Designing a minibinder against a TetR C-terminal domain

One tyrosine, on a target surface rich in aromatic rings, meets both helices of a 67-residue minibinder as designed at the outset. It belongs to a Bacillales protein containing a Firmicutes-type C-terminal domain of the TetR transcriptional regulators.

Target sequence: MYYRKNKLRTMNETVCEMEWKPATKICFEYLESHYLFFSTMLANKGAPYFRNRFLEYQMEAFKKELRKTDKKHSEVSEEIIVHFVASAYVGVVEWWLTNGMPYPPSVMAEQVGTLFEAIYN

Starting binder sequence: SSRERVIEFIEMLIQMFKDLIKELEEFIKKDDDDEAGSEEREFFKDLIEILKLEKKEIRGAIDRLRQ

A model of the two together, with the target as the first chain:
């Protein structure tokens, strides 16, 4: 009864929040598990090619997430928000990988996800 | 579900690596007569091979998740 009713509502609300924090955690966990590969990619002449492609895919992912919530930001265009948030995310990921992963993936996901929620809301 | 989100993320990575490999291969082809030096060209060739190996490993992982 109460638990089942709250679970259904929580699933709807959690789907929105889970798209930010759980998706971010999956990303950081993968990057950590392949740390040598990614840190090497970002520490050499190939870094601009990797960074640009990674940014492109993050912009598409973020645009997709924004469209799921049916929220409108009439004061700021979707294109500007997508570029802003995706560029910031890529910068944080690059900083994290090139500085030896100073925080675990769970901390990164929680705090970066909190920043996404603050910007989006 | 968590499993579906992992699969979606890995599929995005596979596609990203495919596109990156293609871009680097086209760059090397256009740069065959370039004075940039064989050292940079050899690095990009090594990078392509590393990306292919990473992509192959990821495909194996996603196949196991889909079973």
């Amino acid at each position: 009864m109460y638990y089942r009713k709250n679970k259904l509502r929580t699933m709807n609300e959690t789907v929105c929040e889970m798209e930010w924090k759980p998706a971010t955690k999956i990303c950081f966990e993968y990057l950590e598990s392949h740390y040598l590969f990614f840190s090497t990619m970002l520490a050499n002449k190939g870094a601009p090619y990797f960074r640009n492609r990674f940014l492109e895919y993050q912009m598409e992912a973020f645009k997709k997430e924004l469209r799921k919530t049916d929220k409108k930001h009439s004061e700021v265009s979707e294109e500007i928000i997508v570029h802003f948030v995706a560029s910031a995310y890529v910068g944080v990921v690059e900083w994290w990988l090139t500085n030896g992963m100073p925080y675990p993936p769970s901390v990164m996901a929680e705090q970066v996800g909190t920043l996404f929620e603050a910007i989006y809301n | 579900s968590s499993r579906e989100r992992v699969i979606e993320f890995i599929e995005m990575l596979i596609q990203m690596f495919k596109d990156l490999i293609k871009e680097l291969e086209e760059f090397i082809k256009k740069d065959d007569d370039d004075e940039a030096g064989s050292e940079e060209r050899e690095f990009f060739k090594d990078l392509i091979e590393i990306l292919k190996l990473e992509k192959k490993e990821i495909r194996g992982a996603i196949d196991r998740l889909r079973q």

That tyrosine is the target's Tyr30, and the site around it is mostly helical. Every structure here is computed, and every effect comes from a prediction of the interface, not from a measurement. Each variant is made from the current lead, the best design up to that point, and compared with it. Replacements always refer to the binder.

1. What does L20A do to the first helix, where Leu20 rests against the target's Tyr49 and Phe50? The variant is expected to be a weaker binder and is set aside. It cannot be placed on the target with confidence, so its contacts are unknown. Alanine is probably too short to cover the two rings as leucine does.

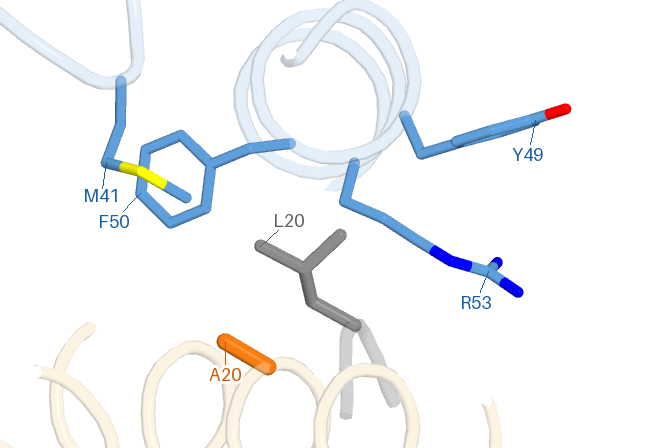
L20A is shown near the target's Met41, Tyr49, Phe50 and Arg53, with the old side chain gray, the new one orange and target residues blue. In every panel, a dashed line is a polar contact in that particular model; only those that persist from model to model count as bonds in the text.

2. How does F9Q fare, given that Phe9 lies against the target's Ile26, Cys27 and Tyr30? Computed binding is about the same, and Phe9 stays. The binder shifts, and Gln9 touches the target's Ala61 and makes a hydrogen bond involving backbone with Tyr57. The binder's Ser2 and Arg5 find new partners, while Arg5 loses its salt bridge to the target's Glu19. Gains may offset losses in this different pose, so the two side chains need not be interchangeable.

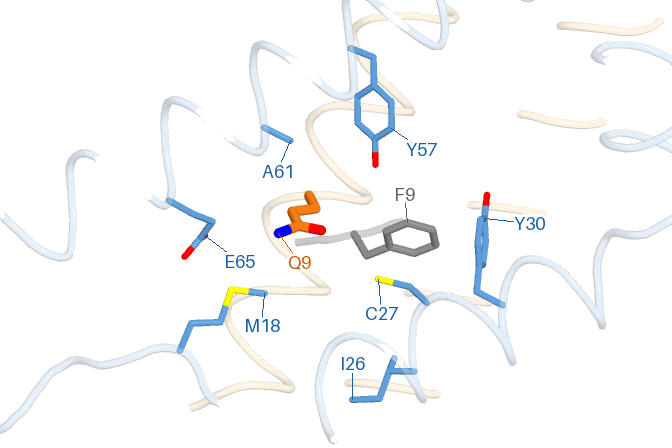
F9Q is shown with target residues including Ile26, Cys27, Tyr30, Tyr57 and Ala61.

3. What follows from E54Y in the second helix? Glu54 hydrogen-bonds to the target's Tyr30 and His34 and leans on His34 and Phe37. The replacement is predicted to impair binding and is dropped. No reliable arrangement of the complex emerges, but a rigid, bulky ring may fit poorly where a flexible glutamate slips between the target's own rings.

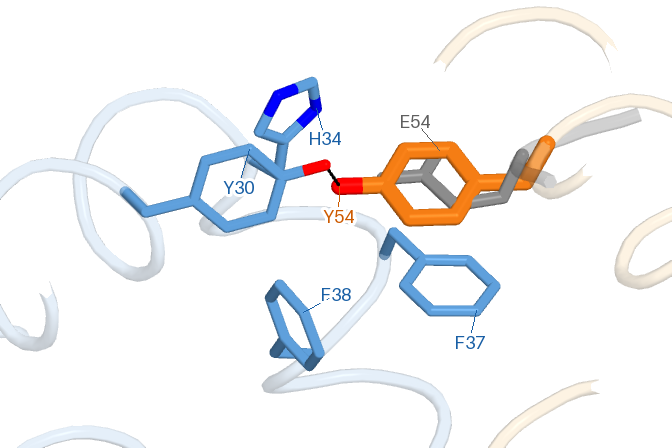
E54Y is shown beside the target's Tyr30, His34, Phe37 and Phe38.

4. What happens with F27K, where Phe27 only grazes the target's Tyr49? Computed binding goes up, and this variant becomes the current lead. Lys27 lies against Tyr49, and the binder's Met16, Leu20 and Leu51 gain contacts with the target's Phe50, Arg53 and Met41, respectively. Lysine probably suits this edge because its carbon chain can follow a ring while its charge stays in water.

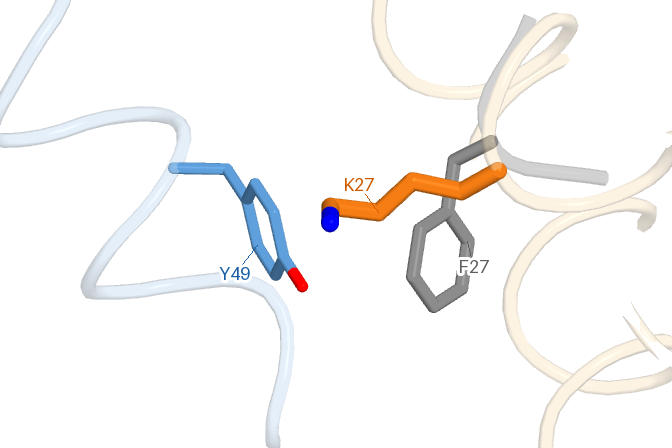
F27K is shown next to the target's Tyr49.

5. Does V6L matter, when Val6 already touches the target's Ile26? It is expected to help, and it is carried forward. Leu6 has the same partner, while the binder's Arg5 gains the target's Ala23 and the binder's Phe9 loses Ile26. Leucine's longer reach and greater preference for helices may seat this end better, though the contacts alone do not settle the reason.

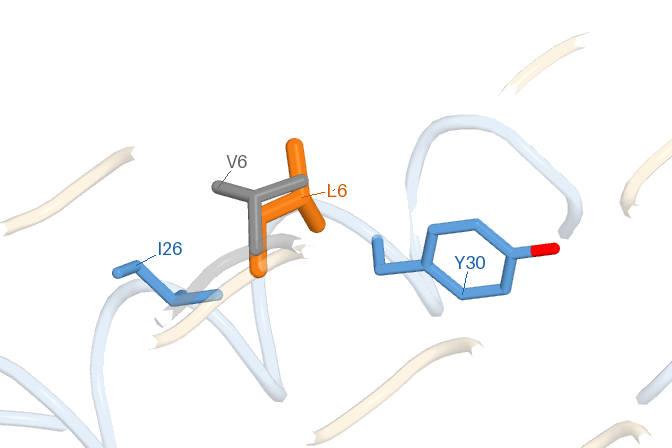
V6L is shown with the target's Ile26 and Tyr30.

6. What is the effect of M16F, where Met16 nestles among the target's Phe50, Arg53, Phe54 and Tyr57? It is predicted to diminish binding sharply, so Met16 stays. Phe16 has the same neighbors, but the binder's Gln15 loses the target's Tyr57, and Arg5 loses Glu19 and Ala23. A stiff ring may nudge the helix out of position where methionine can bend to fit.

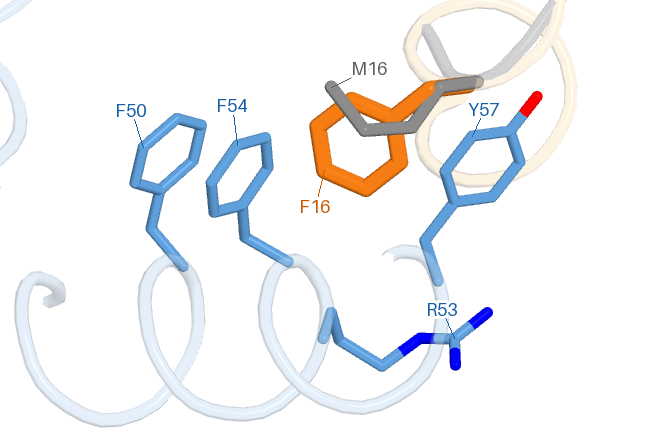
M16F is shown among the target's Phe50, Arg53, Phe54 and Tyr57, with the old binder laid onto the new pose.

7. What does S2R change at the binder's tip, where Ser2 just brushes the target's Ile26? Computed binding hardly moves, and the current lead stands. Arg2 rests on Ile26 and forms a salt bridge with the target's Glu29. An exposed ion pair at a helix end probably earns little, since water serves both charges well.

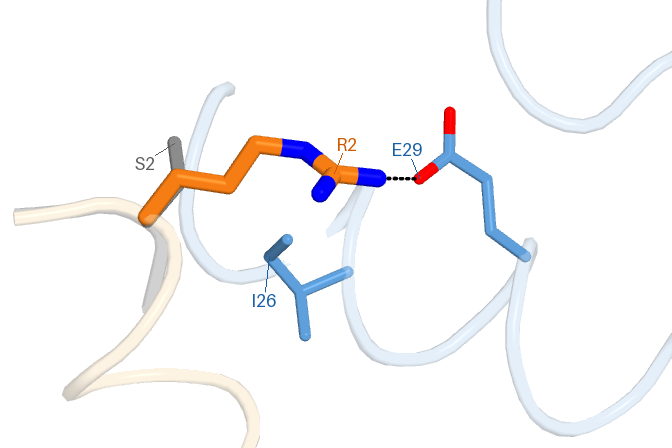
S2R is shown with the target's Ile26 and Glu29.

8. How does Q15R turn out, with Gln15 lying against the target's Tyr57? Predicted binding is essentially unchanged, so Gln15 remains. Arg15 keeps that contact, and the binder's Lys27 adds a hydrogen bond to the target's Tyr49. Either long polar side chain seems able to lie along Tyr57, whatever its charge.

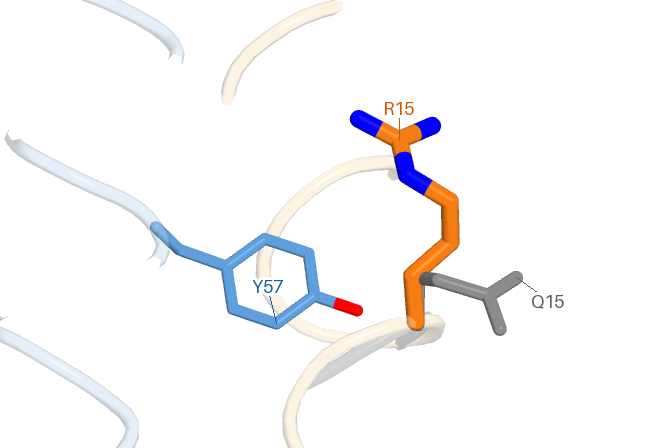
Q15R is shown beside the target's Tyr57.

9. What comes of I58V, now that Ile58 sits at the fringe of the target's Tyr30 and His34? It is expected neither to help nor to hurt, and it is not kept. Val58 is just as peripheral, which likely explains why losing a carbon matters little. The salt bridge from the binder's Arg5 to the target's Glu19 also disappears, at no evident cost.

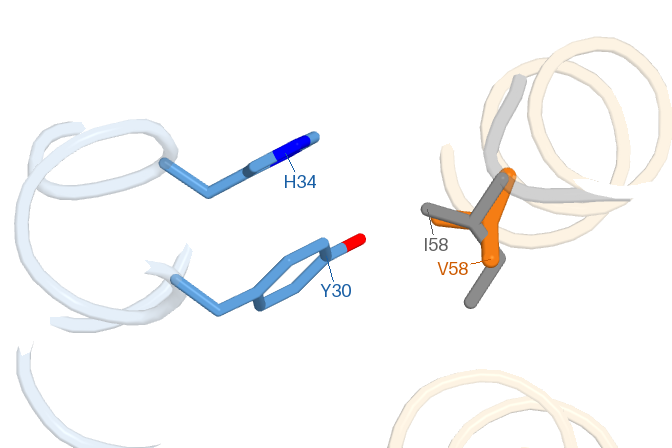
I58V is shown near the target's Tyr30 and His34.

10. What do the paired replacements R5Y+F44L do? Arg5 forms a salt bridge with the target's Glu19 and touches Pro22, Ala23 and Ile26, while Phe44 rests on the target's Tyr49. The variant is expected to be a stronger binder, and both replacements enter the current lead. Tyr5 covers the target's Met18, Pro22, Ala23 and Ile26 and hydrogen-bonds to the backbone of Glu19, whereas Leu44 scarcely reaches Tyr49. The binder's Ser2 and Glu57 also settle against the target's Ile26 and His34, respectively. A flat ring plausibly suits the largely nonpolar patch around Pro22, but this variant cannot divide the credit.

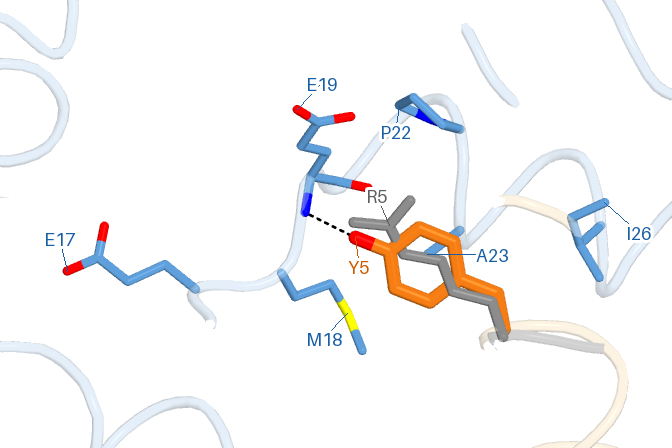
R5Y is shown with target residues including Met18, Glu19, Pro22, Ala23 and Ile26.

11. How does M12D+L47I compare, given that Met12 touches the target's Tyr57 and Leu47 touches its Met41? Computed binding goes down steeply, and the pair is discarded. Ile47 still meets Met41, but Asp12 is almost out of contact with Tyr57. The binder's Tyr5 loses the target's Pro22 and its hydrogen bond to the Glu19 backbone. A charge beside an aromatic surface is a plausible cause, though either replacement could contribute.

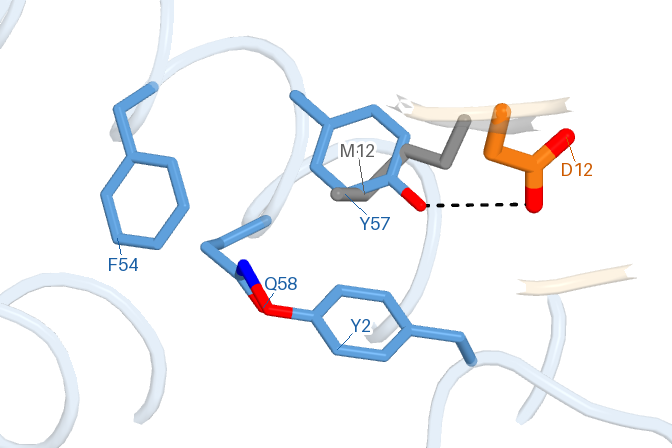
M12D, from the paired variant, is shown with the target's Tyr2, Phe54, Tyr57 and Gln58.

12. What does M12D do alone, with Met12 again starting against the target's Tyr57? It too is predicted to impair binding severely, and Met12 stays. Asp12 makes only marginal contact with Tyr57, while the binder's Ser2 and Tyr5 lose the target's Ile26 and Pro22, respectively. This replacement is therefore enough for a large loss, and the effect of L47I remains unknown. Aspartate is short, costly to shield from water and poor in helices, and any of these could matter.

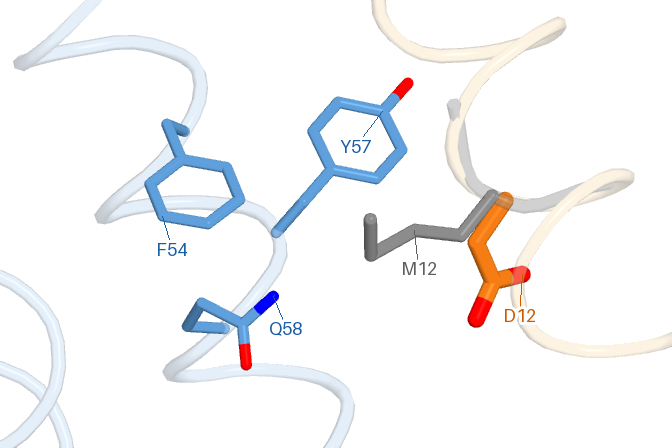
M12D is shown with the target's Phe54, Tyr57 and Gln58.

13. What about I10L, where Ile10 lies against the target's Tyr30? The replacement is predicted to boost binding and joins the current lead. Leu10 keeps Tyr30, and the binder's Gln15 gains a hydrogen bond involving backbone with the target's Tyr57. Meanwhile the binder's Leu51 loses the target's Phe37, and Glu54 loses its hydrogen bond to His34. These exchanges do not clearly explain the gain. Leucine branches farther from the backbone than isoleucine and may fit the helix better.

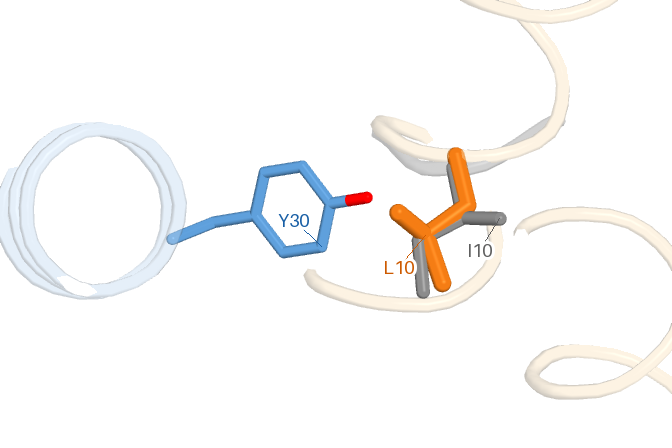
I10L is shown beside the target's Tyr30.

14. What happens when Y5R restores the original residue, with Tyr5 now spanning the target's Glu19, Pro22, Ala23 and Ile26? It is expected to hurt, so Tyr5 remains. Arg5 touches only Pro22 and Ala23, with no salt bridge to Glu19, and the binder's Met12 loses the target's Phe54. This isolates position 5 and suggests that the ring's broader coverage contributed to the earlier gain from R5Y+F44L.

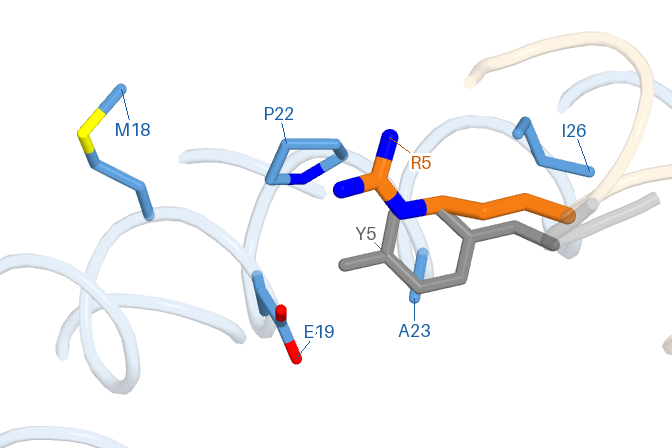
Y5R is shown with the target's Met18, Glu19, Pro22, Ala23 and Ile26.

15. How does F9W fare, with Phe9 now resting on the target's Cys27 and Tyr30? The variant is expected to be a weaker binder and is not adopted. Trp9 keeps both partners and reaches the target's Leu31, and the second helix regains some contacts. However, the binder's Tyr5, Met12 and Gln15 give up interactions with the target's Ile26, Phe54 and Tyr57, respectively. The larger ring may prop the first helix away from the surface.

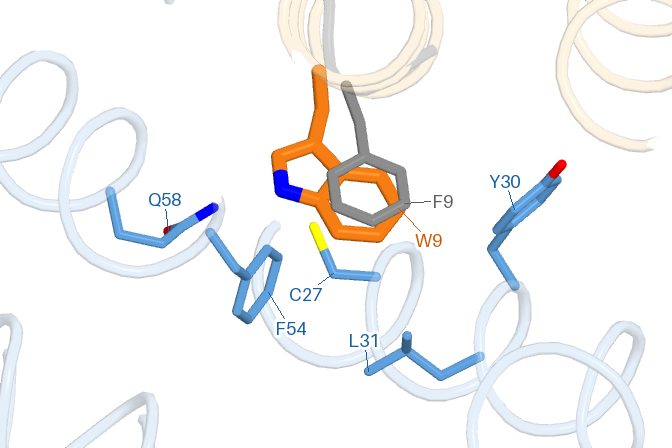
F9W is shown with the target's Cys27, Tyr30, Leu31, Phe54 and Gln58.

16. What does M16F do in the current lead, where Met16 still contacts the target's Phe50, Arg53, Phe54 and Tyr57? Computed binding again goes down by a wide margin, and methionine is retained. Phe16 keeps those partners, but the binder's Tyr5, Met12 and Gln15 lose the same interactions as with F9W. Similar results in two backgrounds suggest that this spot has little room for a rigid ring.

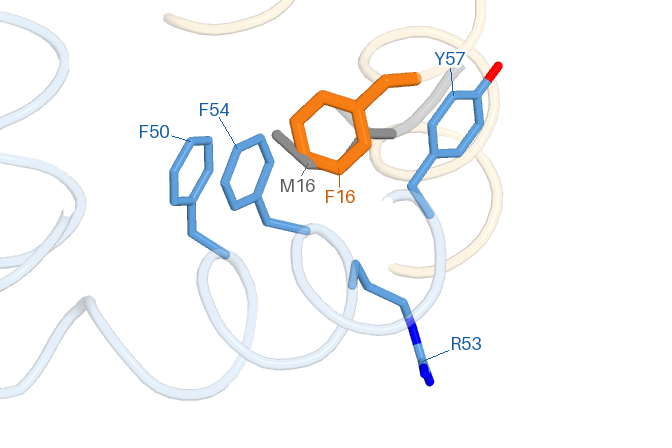
M16F is shown among the target's Phe50, Arg53, Phe54 and Tyr57.

17. Does E23D make a difference, given that Glu23 touches the target's Tyr49 and forms a salt bridge with its Arg53? Predicted binding stays about level, and Glu23 is kept. Asp23 preserves the salt bridge but no longer reaches Tyr49, and the binder's Met12, Phe17 and Leu20 also shed some contact. The charge pairing may matter more than length, although no uncharged residue is tried here.

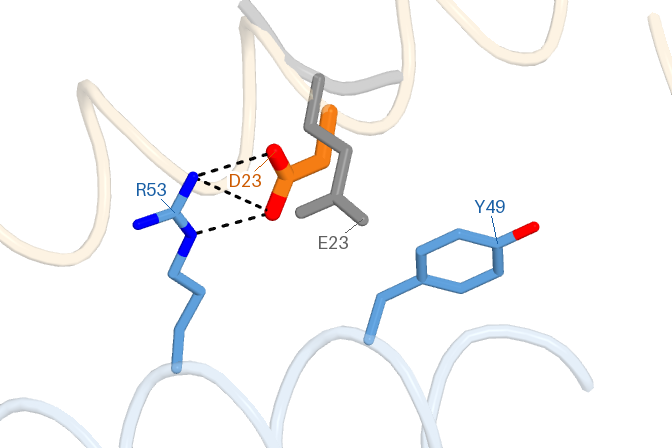
E23D is shown with the target's Tyr49 and Arg53.

18. What does F17Y do where Phe17 meets the target's Phe37 and Phe50? Computed binding shows no clear change, so Phe17 stays. Tyr17 touches the same rings, while the binder's Leu51 loses the target's Met41. The added hydroxyl appears to be accommodated without finding a useful partner.

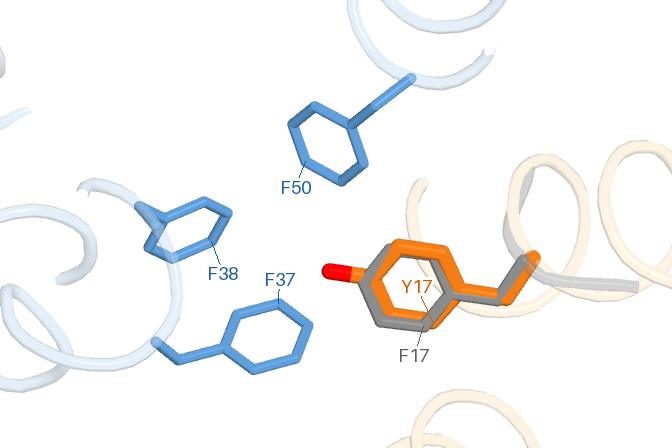
F17Y is shown with the target's Phe37, Phe38 and Phe50.

The best design overall is the variant from trial 13, which carries R5Y+V6L+I10L+F27K+F44L. It is expected to be a much stronger binder than the starting design, and its interface is predicted with confidence.

Final binder sequence: SSREYLIEFLEMLIQMFKDLIKELEEKIKKDDDDEAGSEEREFLKDLIEILKLEKKEIRGAIDRLRQ

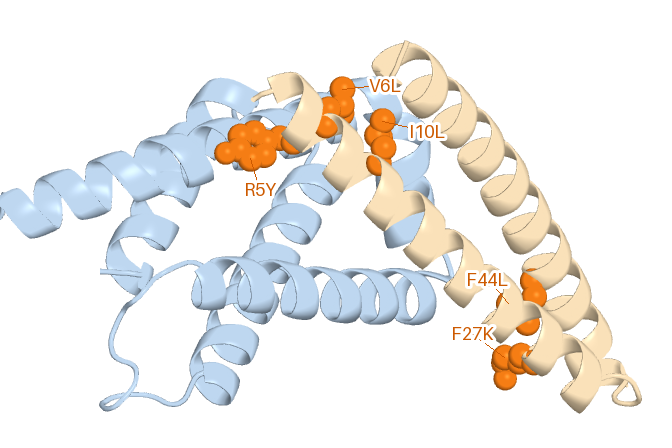
The whole final complex is shown with the target pale blue, the binder pale orange and the side chains that differ from the start as orange spheres.

The predictions favor a binder whose first helix lays well-fitted nonpolar side chains along the target's aromatic surface. At the center, they favor flexible Met12 and Met16 against the target's Phe54 and Tyr57, and Leu20 over its Tyr49 and Phe50. Position 17 accepts phenylalanine or tyrosine. Near the binder's N terminus, they favor Tyr5 across the target's Pro22, Ala23 and Ile26, Leu6 on Ile26, and Phe9 and Leu10 on Tyr30. Farther along, either acidic residue at position 23 pairs with the target's Arg53, and lysine is preferred to phenylalanine at position 27, beside the target's Tyr49.

The second helix is less explored. Its Phe43 covers the target's Asn44, Lys45 and Gly46, its Leu47 and Leu51 meet Met41, and its Ile50 and Glu54 meet Phe37. The replacements tried at binder positions 2, 15 and 58 make little predicted difference.

The predictions argue most strongly against aspartate at binder position 12 and phenylalanine at 16, and also against arginine at 5, tryptophan at 9, alanine at 20 and tyrosine at 54. Overall, they favor side chains that fit without disturbing their neighbors over added bulk or an extra exposed salt bridge.